# Editing a nanobody against dodecin

Target, bacterial dodecin: MSVLKVVEIMGNSKESFEDAVNNIVKETSKTVRNIKSVYVKDMQVCVKNNQISEYRVNAKVTFGIDGE

Starting binder, a 125-residue nanobody: QVQLQESGGGTVQPGGSLKLSCSAAPERLSSFATVGWFRQAPGQEREFVAGILWEIGAIYYADSVKGRFTISRDNAMNAVYLQMNSVKAEDTAVYYCAAVDYYTLKLSEDNVKYWGQGTQVTVSS

This is the structural model for those sequences.
């Protein structure tokens, strides 16, 4: 088991909370390898004109650090 | 007091290219977690364009500019850039540099900590 690093990242989606989590993984994976888990800390929605306009997820992304 | 300063705005023809830059003083851009760009056309709300998570390097674009605009950072130059390619009339707006103290893919206008003064981009024939 290598050393793990955790960073807190907010993501968003116009579609759903699930898609917001997927966007965090997708976009973070472009520059961070070895994502191990995503712990969803908070969920919220933005409201505009009394309608949901955006889904937001604040998540802790855990990834492995290789190269000791 | 942190000041964000944009430059590079101007007039560009449809289909053309323009590069915007933003720097910070007295603190460096690297002191913020996420830096990005918003824009506001006349009579419209300010909208998110692109953001970069400084240390992580993750990048996120609004759907309207994806594939046409590129955000990048240069820590040595203390700068964030917005390369605007294949510009359209609807890209005409004042472009603002923005920064927050937390990592986020999309910056939200209501949570932006520091705004720049803005630089005008005009797309016209």
């Amino acid at each position: 088991m290598s050393v793990l690093k955790v960073v807190e990242i907010m993501g968003n989606s116009k579609e759903s909370f699930e898609d917001a989590v997927n966007n965090i993984v997708k976009e973070t994976s472009k520059t961070v390898r070895n994502i191990k888990s995503v712990y969803v800390k908070d969920m919220q929605v933005c409201v505009k004109n009394n309608q949901i306009s955006e889904y937001r997820v604040n998540a802790k992304v855990t990834f492995g650090i290789d190269g000791e | 007091q942190v000041q964000l300063q944009e430059s590079g705005g101007g007039t560009v023809q449809p289909g053309g290219s323009l590069k915007l830059s933003c720097s910070a003083a007295p603190e460096r851009l690297s002191s913020f977690a996420t830096v990005g760009w918003f824009r506001q056309a006349p009579g419209q709300e300010r909208e998110f364009v692109a953001g970069i998570l400084w240390e992580i390097g993750a990048i996120y674009y609004a759907d309207s500019v994806k594939g046409r605009f590129t955000i990048s950072r240069d820590n040595a130059m203390n700068a964030v850039y917005l390369q605007m390619n294949s510009v359209k009339a609807e890209d005409t707006a004042v472009y603002y540099c923005a920064a927050v103290d937390y990592y986020t893919l999309k910056l939200s206008e209501d949570n932006v900590k520091y705004w720049g003064q803005g630089t005008q981009v005009t797309v016209s024939s």

The site combined target strand residues, including V7, I9, M10 and R56, with a helix bearing I24, E27 and T31. The binder's CDR3 paired its backbone with target M10 and formed salt bridges to target E54 and R56, while CDR2 reached toward the helix. Numbering is sequential along each chain, and all edits are in the binder.

Every structure and binding effect described here was computed rather than measured.

## CDR3 and CDR2 along the strand and helix

After L105F + S108Y, the binder was predicted to bind more loosely than the starting design. Binder L105 had rested against target G11, N23, I24 and E27, and binder S108 had hydrogen-bonded to target R56. No reliable pose emerged, so the effects of the two rings could not be separated.

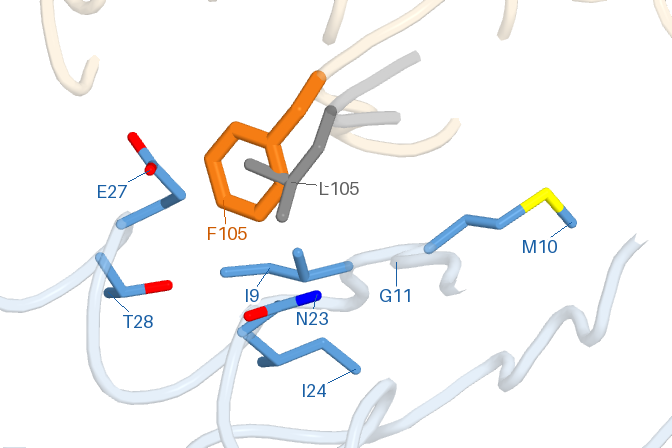
L105F near target M10, I24 and E27, with the old side chain gray, the new one orange and target residues blue, as in all close-ups. Only one of the repeated predictions is pictured each time, with dashes for its possible hydrogen bonds; the text counts only contacts that most of the models share.

The candidate I56K + S108D was a far looser binder in the model than the starting design. Binder I56 had covered target V7 and I9, a hydrophobic patch where lysine's charge may have been unwelcome. Aspartate also replaced the serine bonded to target R56, and the placement of the binder became uncertain.

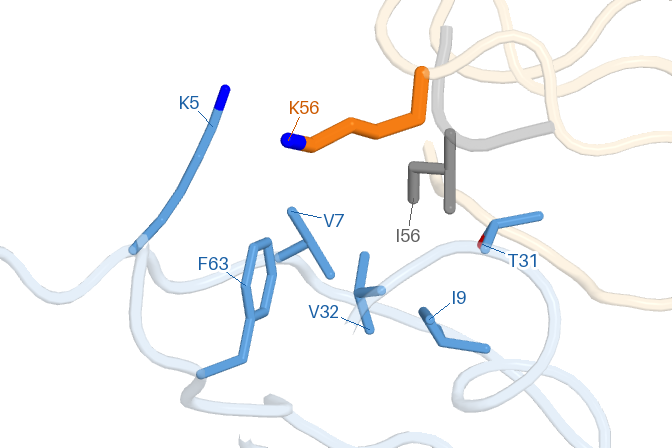
I56K near target V7, I9 and T31.

With L105N + K106L, the target was expected to be held far more weakly. These edits put a polar amide against the helix and removed the charge that binder K106 had paired with target E54. Either could have mattered, but there was no dependable pose to inspect.

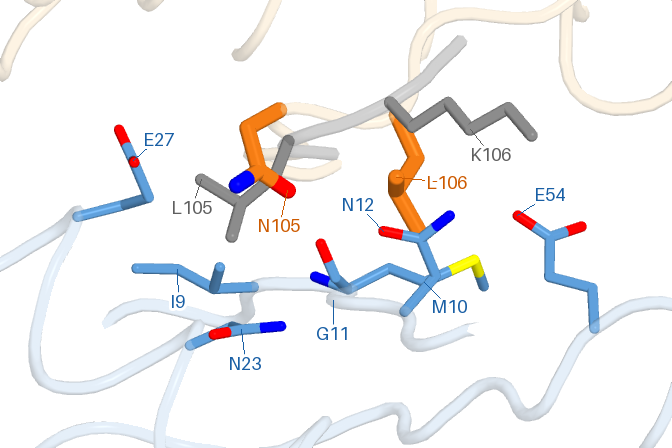
L105N + K106L near target M10, N12, E27 and E54.

After Y103M + L105Y, predicted binding was tighter, and this became the best design so far. Binder M103 kept the old tyrosine's contacts with target V7 and I9 and its backbone bond to M10. Binder Y105 lost leucine's backbone bond to M10, but lay against target I9, E27 and T28 and hydrogen-bonded to both the side chain and backbone of T28. A ring with a polar tip plausibly suited this partly polar surface, although neither edit was tested alone.

Elsewhere, binder E55 gained a salt bridge to target K5, and binder A58 met target T31. The contacts of binder E45 with target K48 and binder L53 with target I9 disappeared, as did binder I56's backbone bond to target T31.

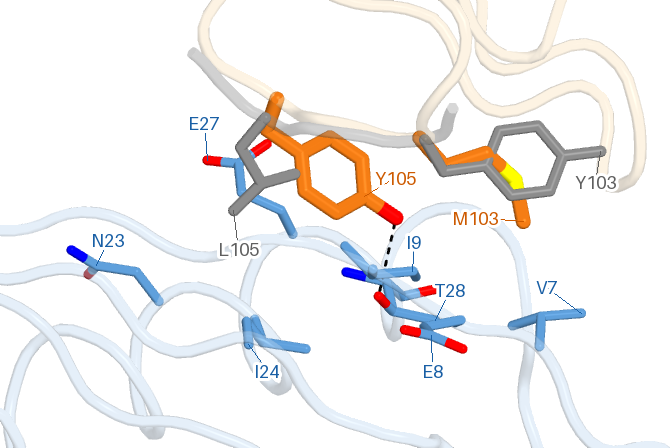
Y103M + L105Y near target V7, I9, E27 and T28.

## The CDR3 side facing target N12, E54 and R56

The candidate V100R + S108R was modelled as a far looser binder than the best design so far. Neither position had a steady target contact at this stage, and the candidate could not be placed reliably. An arginine at 108 might have been repelled by target R56.

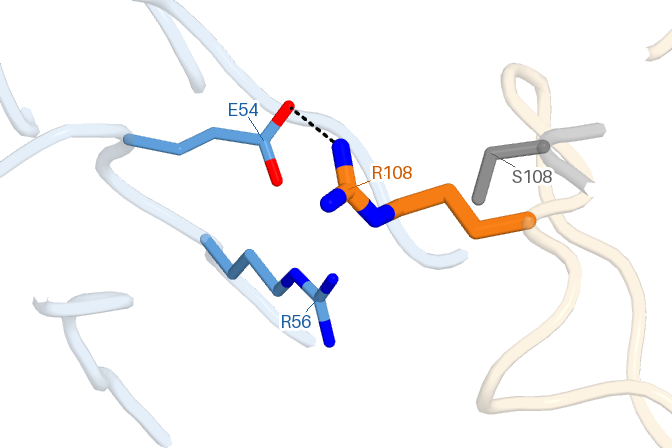
S108R near target E54 and R56.

With K106R + L107M, the target was predicted to be held about equally tightly, and the edits were not kept. Binder R106 made a backbone hydrogen bond with target N12 but lacked lysine's salt bridge to E54. Position 107 had no steady contact with either side chain. Gains elsewhere, including a hydrogen bond from binder S108 to target E54, may have offset the lost bridge.

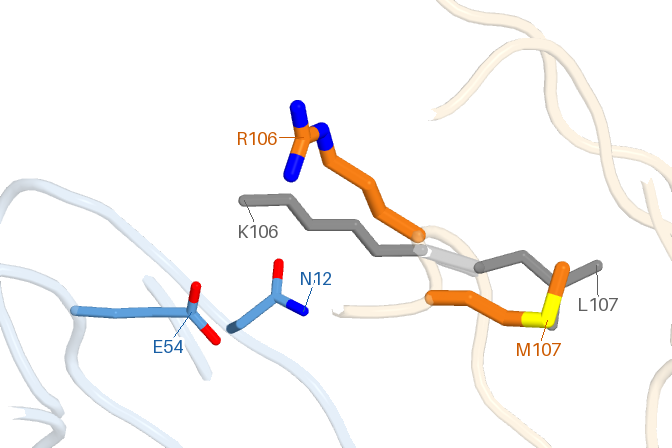
K106R + L107M near target N12 and E54.

## The helix face and the strand beside it

After G57A + Y105D, the binder was expected to bind far more loosely, and it had no trustworthy pose. Aspartate removed the ring at 105 and would have brought a negative charge near target E27. Binder G57 had only grazed target T31, though replacing a glycine can also strain a loop.

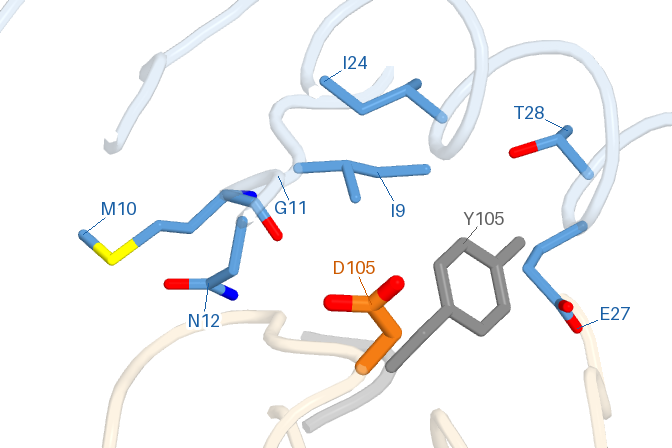
Y105D, laid onto the earlier design's pose, near target I9, E27 and T28.

E55Y + A58M gave a far looser predicted binder than the best design so far. Tyrosine could not reproduce binder E55's salt bridge to target K5, and methionine may have been too large where binder A58 met target T31. Without a settled pose, both explanations remained inferences.

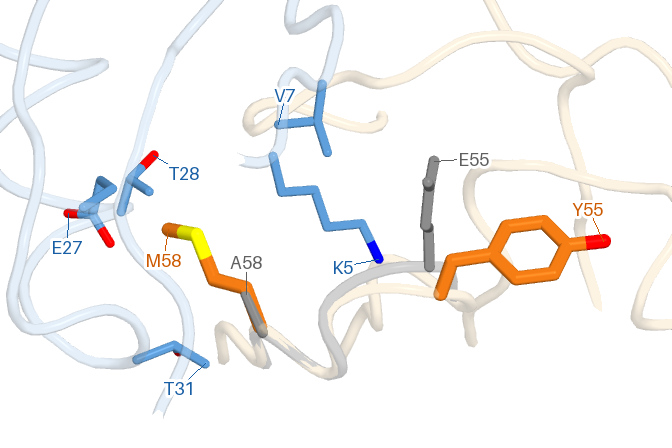
E55Y + A58M, laid onto the earlier design's pose, near target K5 and T31.

With I56L + Y105M, the computed hold on the target was far weaker, and the pose was again unresolved. Leucine changed the branching of the side chain touching target V7. Methionine kept position 105 hydrophobic but lacked the hydroxyl available for bonding to target T28.

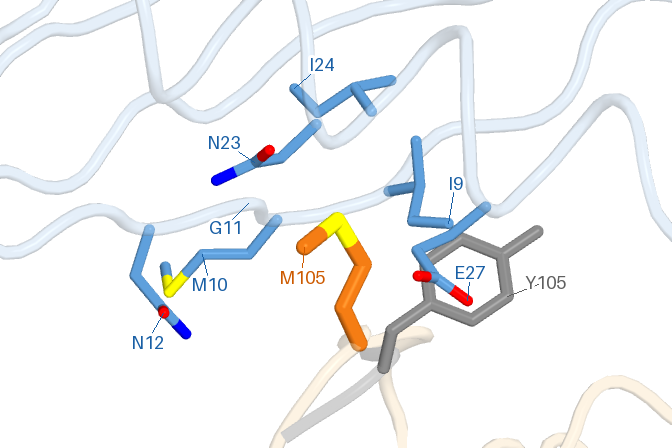
Y105M near target I9, I24 and E27.

After Y102V + Y105L, the binder was predicted to bind more loosely. The restored leucine touched target I9, I24 and E27 and regained the backbone bond to M10, but the hydrogen bonds to T28 were gone. Binder V102 lost tyrosine's contact with target M10. Several contacts of the starting design returned, while binder A58 left target T31, suggesting a drift toward the original arrangement.

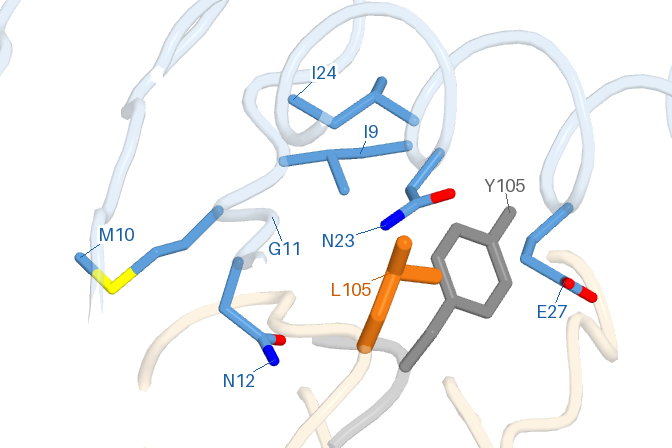
Y105L near target I9, M10, I24 and E27.

## Around target M10 and N12

The candidate Y102V + N111L was a tighter binder in the model and became the best design so far. Binder N111 had scarcely reached target R56, whereas leucine lay against both R56 and M10, plausibly using arginine's hydrocarbon stem and methionine as one nonpolar surface. Binder V102 touched target M10 this time. Binder S108 regained its bond to target R56, and binder Y60 and T104 met target E27 and M10 respectively, although binder K106 lost its salt bridge.

Because Y102V appeared in both this candidate and the preceding one, the comparison pointed to tyrosine at 105, leucine at 111, or both as the useful features.

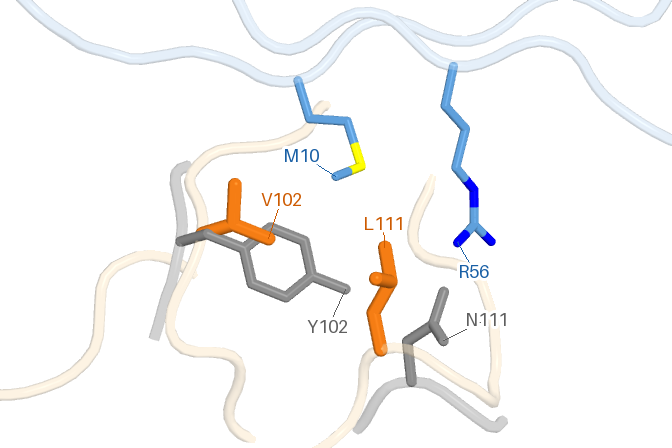
Y102V + N111L near target M10 and R56.

With V100R + K106R, the target was expected to be held more tightly, and both edits joined the best design so far. Binder R100 only brushed target M10, and R106 kept lysine's backbone bond to target N12, so their own contacts explained little. Binder Y105 gained backbone bonds with target M10 and N12, perhaps through a reseating of the loop, while binder A58, V102 and T104 each lost a contact. The result also cast suspicion on S108R in the earlier V100R pairing, though the background had changed.

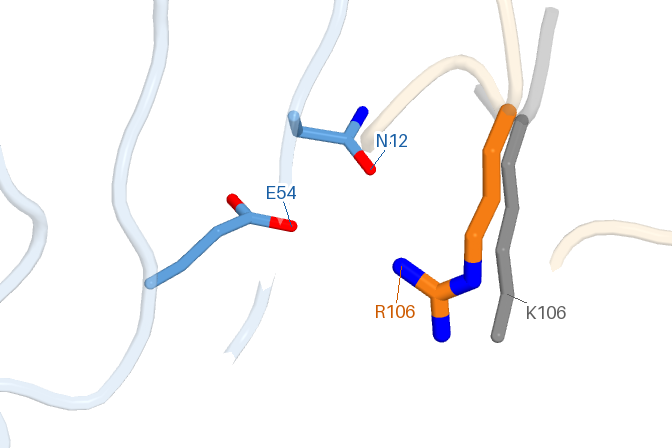
K106R near target N12 and E54.

## Charged target residues and their neighbours

After E55I + Y60R, predicted binding was far looser. Binder I55 lost the salt bridge to target K5 and only skimmed K5 and V7. Binder R60 replaced tyrosine's contact with a salt bridge to target E27, but binder I56 left target V7 and binder Y105 lost its bond to target N12. The new charge pair apparently did not make up for these losses.

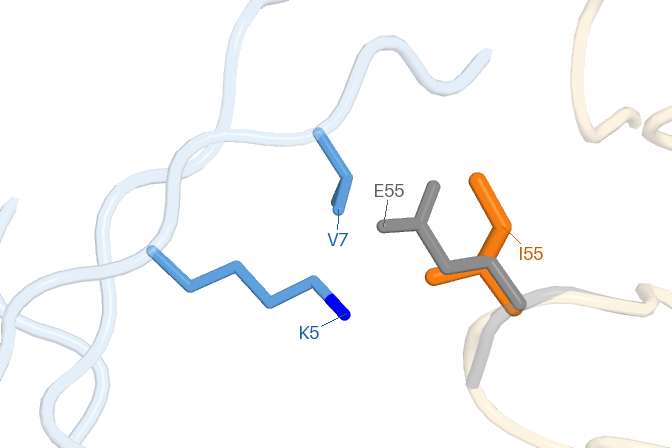
E55I near target K5 and V7.

L53F + L111W was computed to be a far looser binder than the best design so far. Binder L53 had been at the fringe of target I9, and binder L111 had rested on target R56. Either larger ring might have caused crowding, but no credible pose was available to show it.

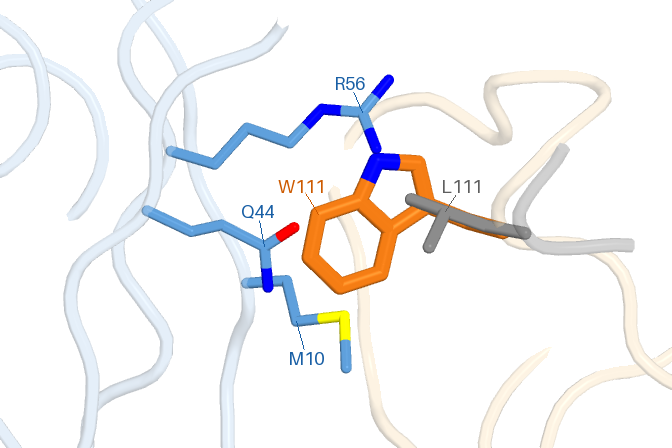
L111W near target M10, Q44 and R56.

With S108D + D110W, the modelled hold on the target was far weaker. Binder D108 formed a salt bridge to target R56 but also sat near the like charge of target E54. Binder W110 lay against target C46 and R56, giving up aspartate's salt bridge, and binder Y60 left target E27. Moving the acid from 110 to 108 may have added repulsion that the ring could not offset.

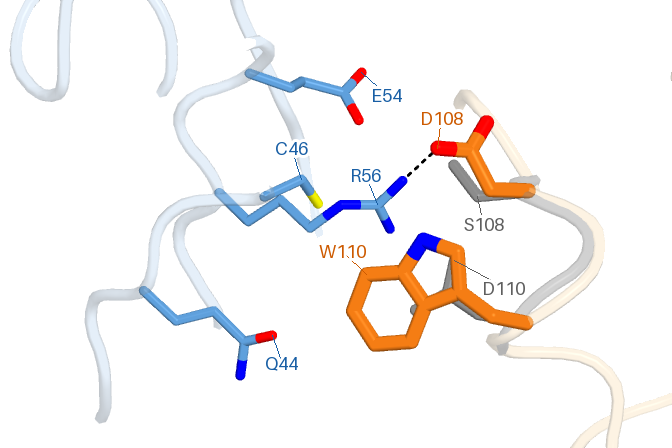
S108D + D110W near target C46, E54 and R56.

After T104I + D110S, the binder was expected to bind far more loosely. Binder I104 still touched target M10, but S110 offered target R56 only a hydrogen bond in place of a salt bridge. Binder S108 lost its bond to R56, and binder Y105 lost its backbone bonds with target M10 and N12, suggesting a disturbance along the loop.

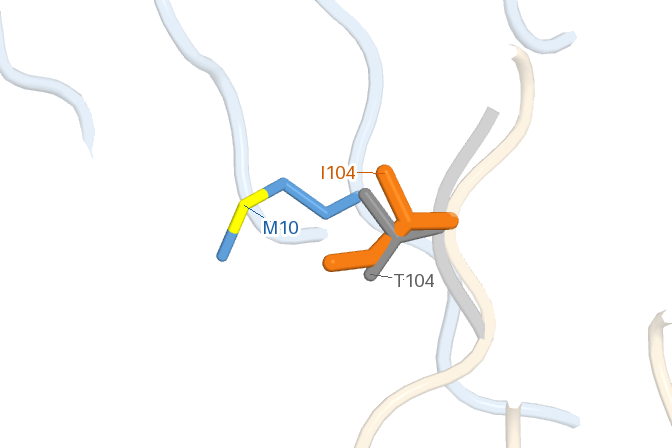
T104I near target M10.

## What the target wants from a binder

The best design overall carried V100R + Y102V + Y103M + L105Y + K106R + N111L. It was predicted to bind far more tightly than the starting design, with a confidently modelled interface.

Final binder: QVQLQESGGGTVQPGGSLKLSCSAAPERLSSFATVGWFRQAPGQEREFVAGILWEIGAIYYADSVKGRFTISRDNAMNAVYLQMNSVKAEDTAVYYCAARDVMTYRLSEDLVKYWGQGTQVTVSS

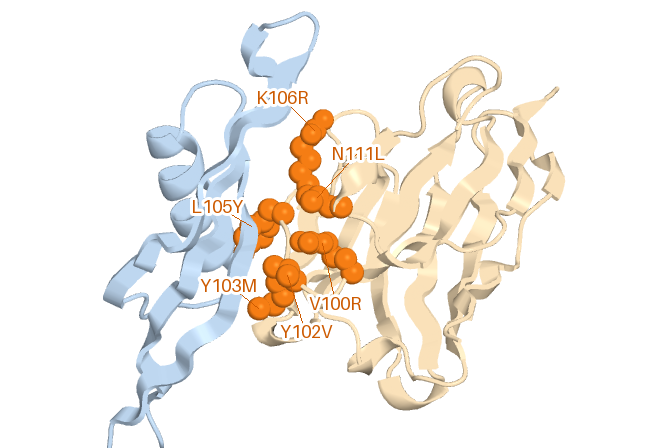
The whole final complex, with the target pale blue, the binder pale orange and side chains that differ from the start as orange spheres.

The predictions favor a CDR3 whose backbone bonds with target M10 and N12, here through binder positions 103, 105 and 106. They favor hydrophobic cover for target V7 and I9, supplied by binder I56 and M103, and a tyrosine at 105 that spans target I9 and E27 and hydrogen-bonds to T28. Binder T104 and Y60 add contacts with target M10 and E27.

At the edges, the favored pattern is an acid at binder 55 for target K5, and three partners for target R56: a small hydroxyl at 108, an acid at 110 and a moderate hydrophobe at 111.

The predictions argue against replacing either acid or Y105, putting charge or bulk at 108, and adding large rings at 53 and 111 together. Since all edits came in pairs, these preferences for single positions remain inferences.